# Side-chain requirements at a nanobody interface with a putative Se/S carrier domain

The target was the putative Se/S carrier protein-like domain-containing protein of *Porphyromonas crevioricanis*.

Target sequence: MAGCNSFYVIFASTRAFLQALERIRKADIPHQVRTVPDYLHPECGMCLYIPAAYRSQSEEKIGQQPDTLFID

Starting nanobody, numbered sequentially along the chain: QVQLQESGGGLVQAGGSLRLSCKASGIVFSINTMTWYRQAPGKERELVALIASDGATPTVDSVKGRFTISRDNVQNTVYLEMNNLKPEDTAVYYCNAELPGSPVQYWGQGTQVTVSS

Computed backbone of the complex, before any changes:
């Protein structure tokens, strides 16, 4: 519920994370880089934390892929 | 005013090492993600390594195992230790600070690294 104004994006790999981060930065989308607890996504320990108002724009820039998770 | 000042660049022979520093002022350094970028002549600026506020340090494949990023939150400084340098590492290296929860980014003026063969 703290994330009612923000969401997480979780990645399967460091490469996927870095690619998404670059797209988010270039699109001037507000975000934070955070670590993910290992039990949620052990292959990549990094996630993006993004305001909910930017959900649609973020999905467009990052893309929907089976191993990329958008979590409310 | 936010300022980022890079230092430690120079001319080095291939196989050599350099340590870059970026001192930050005017921000709450401990909460920022710090990133090193580089730009070779005629190329777009590219991400090299970042260090999150919690210490995680993902790096791009081209420098994996050769470059190490670290931070000192007491001295408000981020470092890039570069080992086994190659001529293709020749570039201007830029320090970047990202304000959390904002699109705002700050950039240093850059420091030149030149690797001769």
């Amino acid at each position: 519920m703290a994330g009612c104004n923000s969401f997480y994006v979780i990645f399967a790999s460091t490469r996927a994370f870095l690619q998404a981060l670059e797209r988010i930065r270039k699109a001037d989308i507000p975000h934070q880089v955070r670590t993910v607890p290992d039990y949620l996504h052990p292959e990549c320990g990094m996630c993006l934390y993004i305001p909910a108002a930017y959900r649609s724009q973020s999905e467009e820039k990052i893309g929907q892929q089976p191993d990329t998770l958008f979590i409310d | 005013q936010v300022q980022l000042q890079e230092s430690g660049g120079g001319l080095v022979q291939a196989g050599g090492s350099l340590r870059l520093s970026c001192k930050a002022s005017g921000i709450v350094f401990s909460i920022n993600t710090m990133t090193w970028y580089r730009q070779a002549p005629g190329k777009e600026r590219e991400l090299v390594a970042l260090i999150a506020s919690d210490g995680a340090t993902p790096t791009v494949d081209s420098v994996k195992g050769r470059f190490t990023i670290s931070r000192d939150n007491v001295q408000n400084t981020v470092y890039l230790e570069m080992n086994n340098l190659k001529p293709e590492d020749t570039a201007v290296y830029y320090c970047n600070a990202e304000l959390p929860g904002s699109p705002v980014q700050y950039w240093g003026q850059g420091t030149q690294v030149t690797v001769s063969s």

All structures and binding effects described here were computational predictions rather than measurements.

## The CDR2 surface

Introducing A56G was predicted to raise binding to the target. Ala56, in the binder's CDR2, had packed against the target's Met46, whereas glycine only grazed Met46 and Thr35. Nearby, the binder's Asp54 gained packing against the target's Arg34. Removing the methyl group may have let the loop settle more comfortably, since glycine admits backbone conformations that alanine disfavors. This candidate became the incumbent, the design on which further mutations were made and against which they were judged.

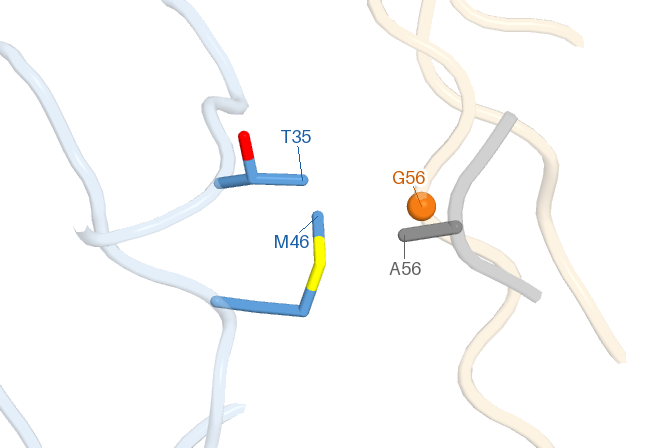
The A56G site with target residues Thr35 and Met46, showing the old side chain in gray, the new one in orange and the target in blue. In every panel, a dashed line is a polar contact in that particular model; only those that persist from model to model count as bonds in the text.

A52L left the nanobody a far weaker predicted binder. Ala52 of CDR2 had made only glancing contact with the target's Val33 and Met46, and leucine packed against both as well as Arg34. The binder's Gln105 also gained a hydrogen bond to the backbone of the target's Arg25. However, the binder's Asp54 lost its packing on the target's Arg34 and Thr35, along with its hydrogen bond to the Thr35 backbone. The larger side chain probably wedged the loop away from that strand, and the mutation was dropped.

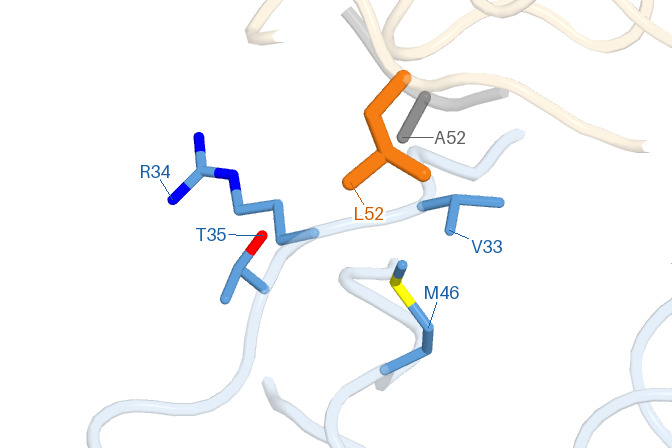
The A52L site with target residues Val33, Arg34, Thr35 and Met46.

According to the model, L50F likely diminished binding severely. Leu50, also in CDR2, had packed against the target's helical Phe17, but the phenylalanine candidate had no reliable bound pose. Although the mutation preserved hydrophobicity, a broad, rigid ring may not have fitted the space that leucine occupied. Leu50 was retained.

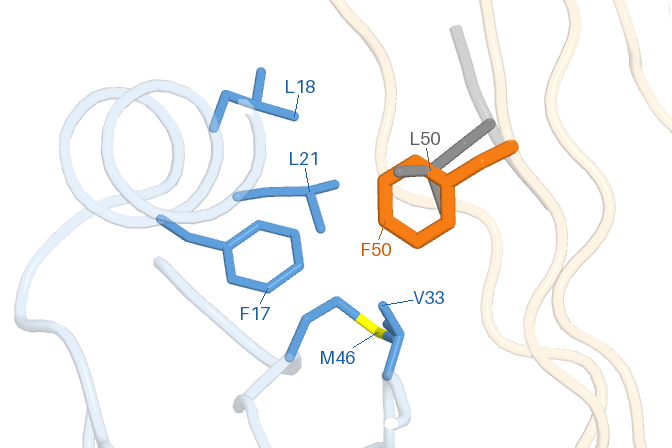
The L50F site with target residues Phe17, Leu18, Leu21, Val33 and Met46.

## CDR3 at His31 and Gln32, and CDR2 at Phe17

Once G101L was made, the binder was predicted to grip the target more tightly than the incumbent did. Gly101 in CDR3 had contributed only a backbone-to-backbone hydrogen bond with the target's His31. Leucine kept that bond and added packing against the target's His31, Gln32, Tyr49 and Pro51. It appeared to cover an unused surface, including the nonpolar rings of tyrosine and proline, without disturbing the backbone pairing. The new incumbent carried A56G/G101L.

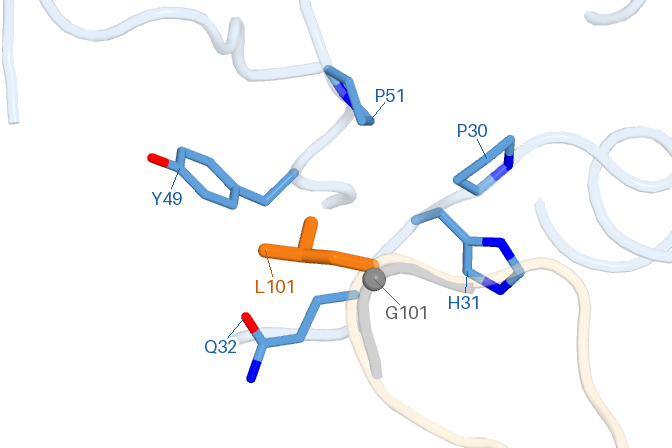
The G101L site with target residues Pro30, His31, Gln32, Tyr49 and Pro51.

The next candidate, L101T, was a looser predicted binder than the incumbent. Threonine lost both the backbone hydrogen bond and the packing of leucine, merely brushing the target's Pro30, His31 and Gln32. Elsewhere, the binder's Glu98 gained packing on the target's Arg25, while its Leu50 lost contact with Phe17. Shorter than leucine and branched close to the backbone, threonine probably could not reach the target's Tyr49 and Pro51. Leucine stayed.

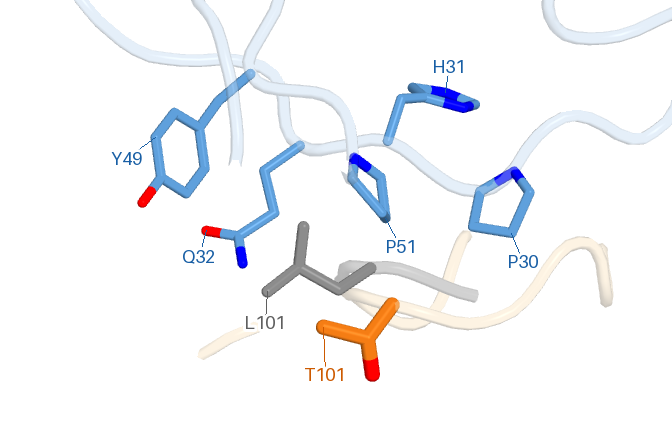
The L101T site with target residues Pro30, His31, Gln32, Tyr49 and Pro51.

Introducing L50R was predicted to lower binding sharply, and it was rejected. In place of a leucine packed on the target's Phe17, this candidate had a long, charged side chain, and the model could not dock it with confidence. Burying a charge beside an aromatic hydrophobic patch may have been costly. Since uncharged phenylalanine had fared similarly, however, limited space was the simpler inference for both.

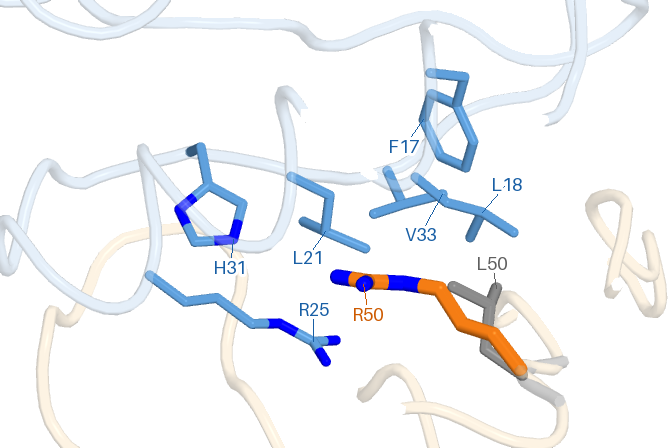
The L50R variant laid onto the earlier design's pose, with target residues Phe17, Leu18, Leu21, Arg25, His31 and Val33.

P100L made the nanobody a weaker binder in the prediction. Proline and leucine at this CDR3 position both packed against the target's Gln32, so the differences lay elsewhere. The binder's Asn32 gained packing on Gln32 and hydrogen bonds to the backbone of the target's His31 and Val33. Meanwhile, the binder's Leu50, Leu101 and Gln105 lost their packing on the target's Phe17, Tyr49 and Arg25, respectively. The added bulk may have shifted the loop into a less favorable position, and Pro100 was kept.

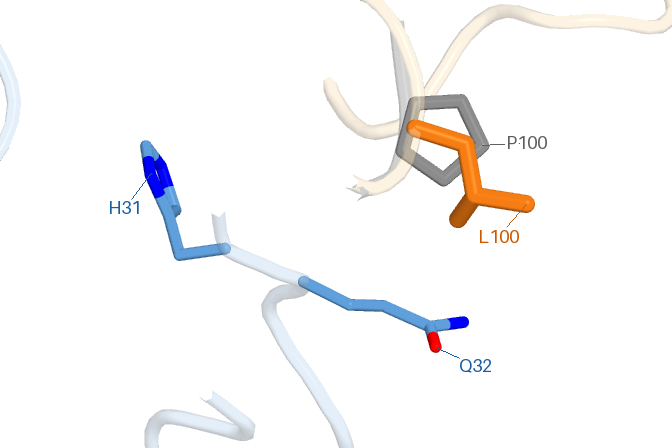
The P100L site with target residues His31 and Gln32.

The model indicated that P103G likely diminished binding. Pro103 in CDR3 had rested on the target's loop residues Asp28 and Pro30, whereas glycine made only slight contact with His31. The binder's Leu101 also stopped packing on His31. Proline plausibly supplied both a contact surface and a restraint on the loop, neither of which glycine could offer. The incumbent stood.

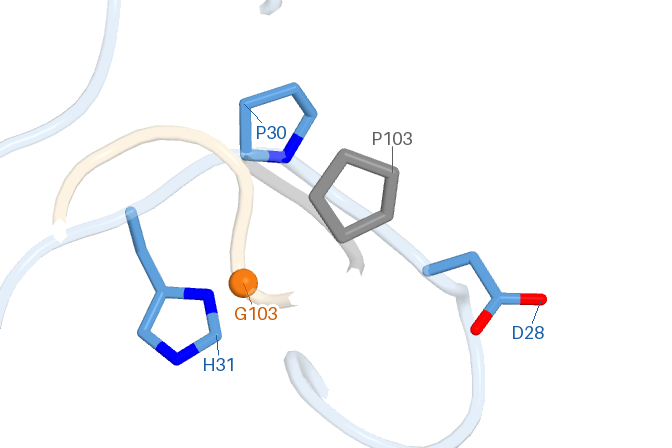
The P103G site with target residues Asp28, Pro30 and His31.

With L101V in place, the binder was expected to hold the target more loosely than the incumbent did. Valine kept none of leucine's packing or backbone bonding and made no persistent target contact. The binder's Pro103 also came away from the target's Pro30, although its Glu98 gained packing on Arg25. Valine is nonpolar but shaped like threonine, so the two results suggested that length and branching mattered more here than hydrophobicity alone. Leu101 was again retained.

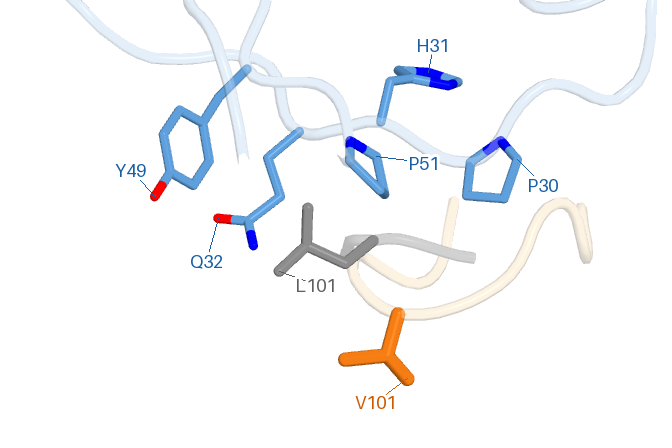
The L101V site with target residues Pro30, His31, Gln32, Tyr49 and Pro51.

## The Val33–Thr35 strand and Arg25

The T33I candidate was modelled as a looser binder than the incumbent and was set aside. Isoleucine packed on the target's Val33, just as Thr33 of CDR1 had. The binder's Asn32 gained contacts with the target's Gln32 and the Val33 backbone, and its Glu98 exchanged packing on His31 for packing on Arg25. In CDR2, Leu50 and Asp54 lost their packing on the target's Phe17 and Arg34. The larger side chain thus found no new partner and may have displaced its neighbors.

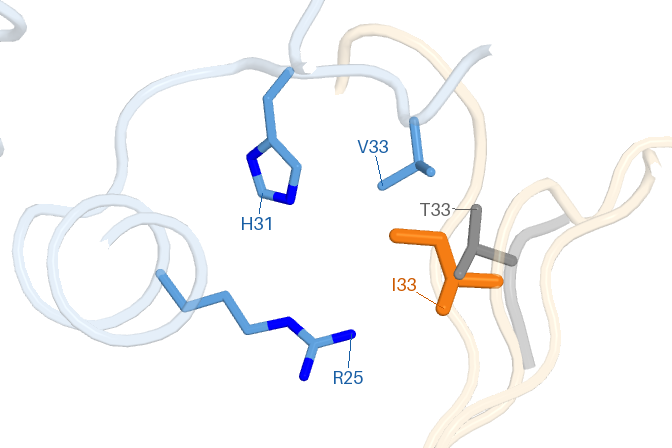
The T33I site with target residues Arg25, His31 and Val33.

Introducing N96W was predicted to lower binding. Asn96, at the base of CDR3, had scarcely reached the target's Arg25. Tryptophan packed against that arginine, and the binder's Thr35 began to do so too, but its Gln105 lost packing on Arg25 and its Leu50 lost packing on Phe17. An indole ring can pair well with arginine, yet here it probably crowded a residue already surrounded by binder side chains. The mutation was not adopted.

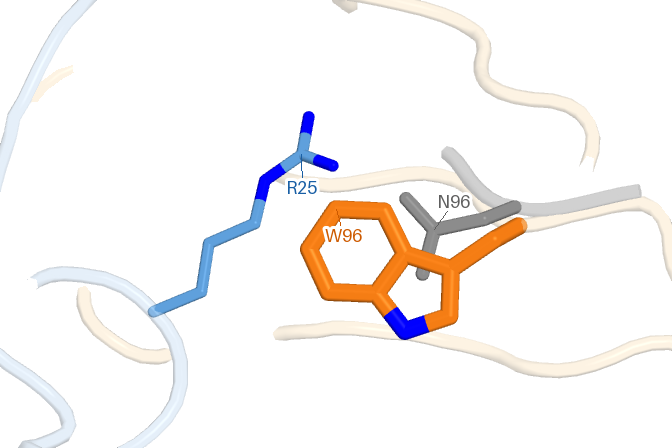
The N96W site with target residue Arg25.

D54W left a much weaker predicted binder and was discarded. Asp54 of CDR2 had packed on the target's Arg34 and Thr35 and hydrogen-bonded to both the side chain and the backbone of that threonine. Tryptophan extended the packing to Met46 but made neither bond. The binder's Thr33 also lost contact with the target's Val33, and its Leu50 and Pro58 with Phe17. This site appeared to need a compact hydrogen-bonding group, for which a large ring was a poor substitute.

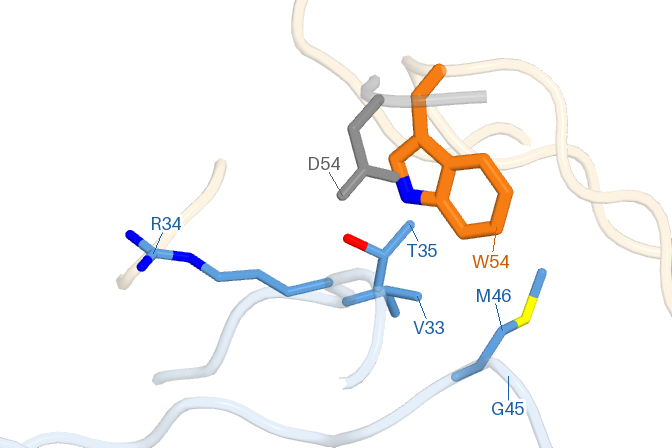
The D54W site with target residues Val33, Arg34, Thr35, Gly45 and Met46.

## Loop contacts around Gln32 and Phe17

By the model's account, P100S likely had little effect on binding, and the incumbent remained. Serine replaced proline's packing on the target's Gln32 with a hydrogen bond to it. The binder's Asn32 gained contacts with Gln32 and the backbone of the target's Val33, and its Thr33 bonded to Arg25, while Leu50 lost its packing on Phe17. Together with P100L, this suggested that the position tolerated a small polar residue better than a bulky one. It also indicated that losing the Leu50 contact did not by itself imply weaker predicted binding.

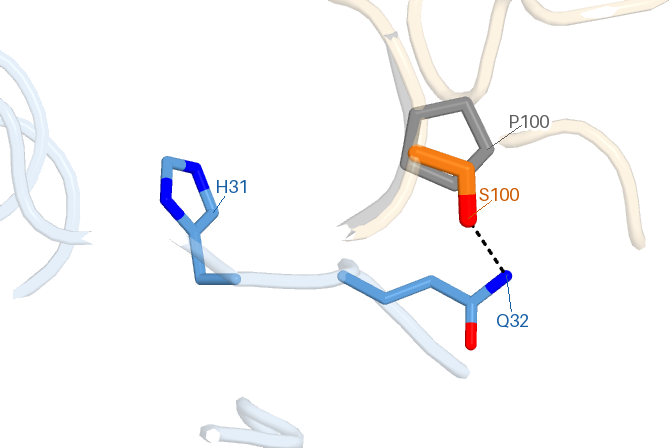
The P100S site with target residues His31 and Gln32.

After P58D, the binder was predicted to grip the target about as tightly as the incumbent did. Pro58 of CDR2 had packed on the target's Phe17, Leu18 and Met46. Aspartate kept Phe17 and Met46, gave up Leu18, and both packed on and hydrogen-bonded to the target's Thr14. The binder's Asp54 lost its packing on Arg34. The new bond may have offset the cost of placing a charge near nonpolar residues, but with no net gain the mutation was not carried forward.

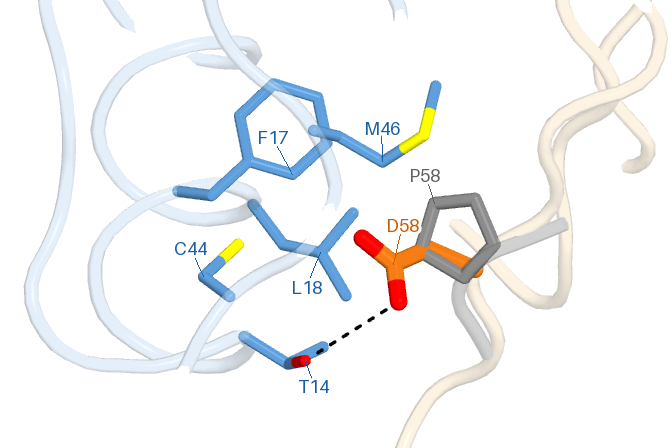
The P58D site with target residues Thr14, Phe17, Leu18, Cys44 and Met46.

The T33R candidate was a far looser predicted binder than the incumbent. Thr33 in CDR1 had packed against the target's Val33, and with arginine no dependable complex emerged. As with isoleucine, excess size was a plausible cause, perhaps compounded by a positive charge near the target's Arg25. Threonine was kept.

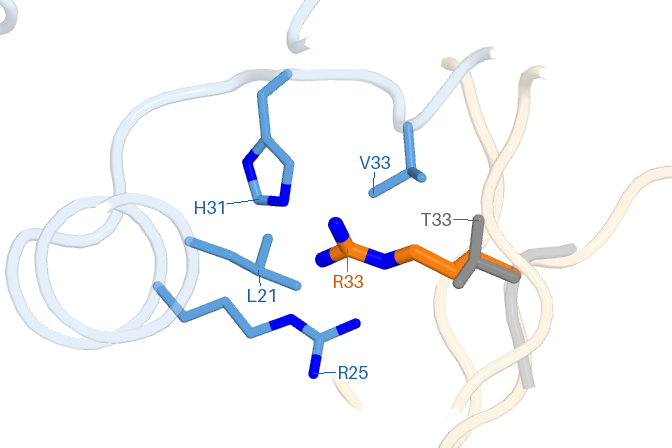
The T33R variant laid onto the earlier design's pose, with target residues Leu21, Arg25, His31 and Val33.

Introducing L99T was predicted to leave binding essentially intact. Both side chains at this CDR3 position lay at the fringe of the interface, making only marginal contact with the target's His31, and the one change was added packing of the binder's Glu98 on the target's Arg25. Such a peripheral position probably depended little on side-chain chemistry. The incumbent kept Leu99.

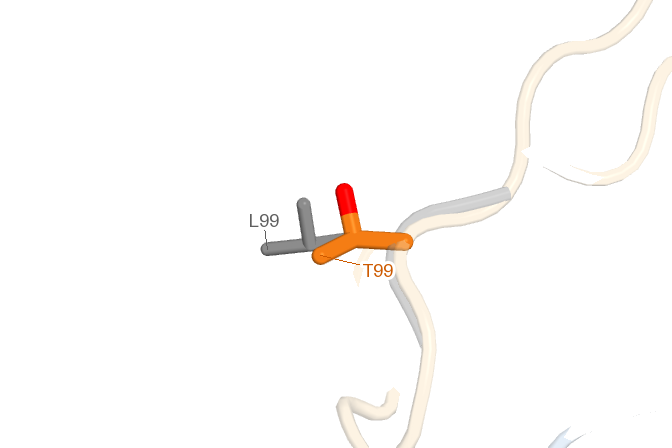
The L99T site, with no target residue close enough to be drawn.

P58A left the nanobody a stronger predicted binder. Alanine kept proline's packing on the target's Phe17 but not on Leu18 or Met46, and the binder's Asp54 lost its packing on Arg34. The contacts alone did not explain the gain. Removing the proline ring may have relaxed CDR2, a benefit that the charge of aspartate could have masked in P58D. The mutation was adopted.

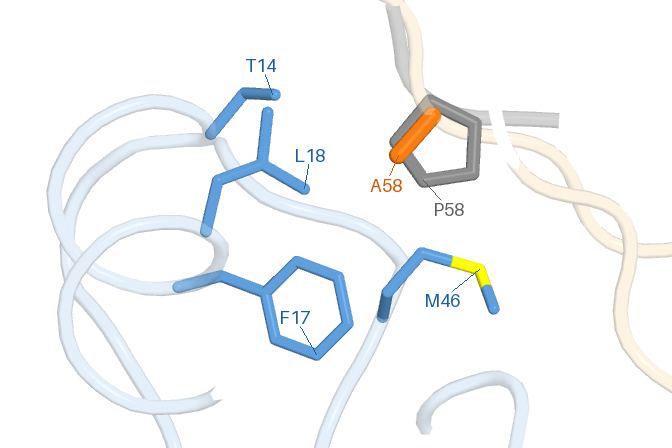
The P58A site with target residues Thr14, Phe17, Leu18 and Met46.

## The interface as a whole

The best design carried A56G/P58A/G101L. It was predicted to bind far better than the starting nanobody, and its interface was modelled with confidence.

Final sequence: QVQLQESGGGLVQAGGSLRLSCKASGIVFSINTMTWYRQAPGKERELVALIASDGGTATVDSVKGRFTISRDNVQNTVYLEMNNLKPEDTAVYYCNAELPLSPVQYWGQGTQVTVSS

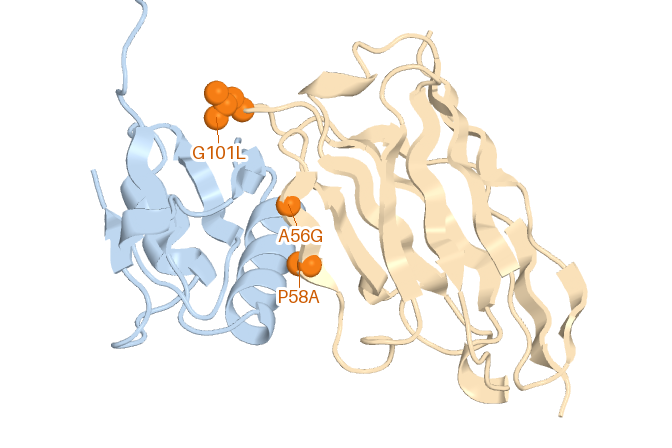
The final complex, with the target in pale blue, the binder in pale orange and the side chains that differ from the start as orange spheres.

The predictions favored a binder that met the target's Arg25 with polar partners: a salt bridge from Glu98, hydrogen bonds from Thr35 and Tyr37, and packing from Gln105. On the same helix, the binder's Tyr37 also bonded to Glu22, and its Leu47 covered Leu18 and Glu22. These binder residues were never mutated, so their importance was inferred from contacts alone.

In CDR3, the favored residues were leucine at 101, long enough to reach the target's Tyr49 and Pro51 while keeping the backbone bond to His31, and proline at 103 against Asp28 and Pro30. Position 100 accepted proline or serine, and position 99 leucine or threonine. Along the target's Val33–Thr35 strand, the models preferred compact binder residues: Thr33, Ala52 and a hydrogen-bonding Asp54, with glycine at 56. The target's Phe17 was best served by leucine at 50 and alanine at 58.

The predictions argued against added bulk at binder positions 33, 50, 52, 54, 96 and 100, short β-branched residues at 101, and glycine at 103. Among the mutations tried, a larger side chain helped only at position 101, where it added packing while leaving the existing contacts in place.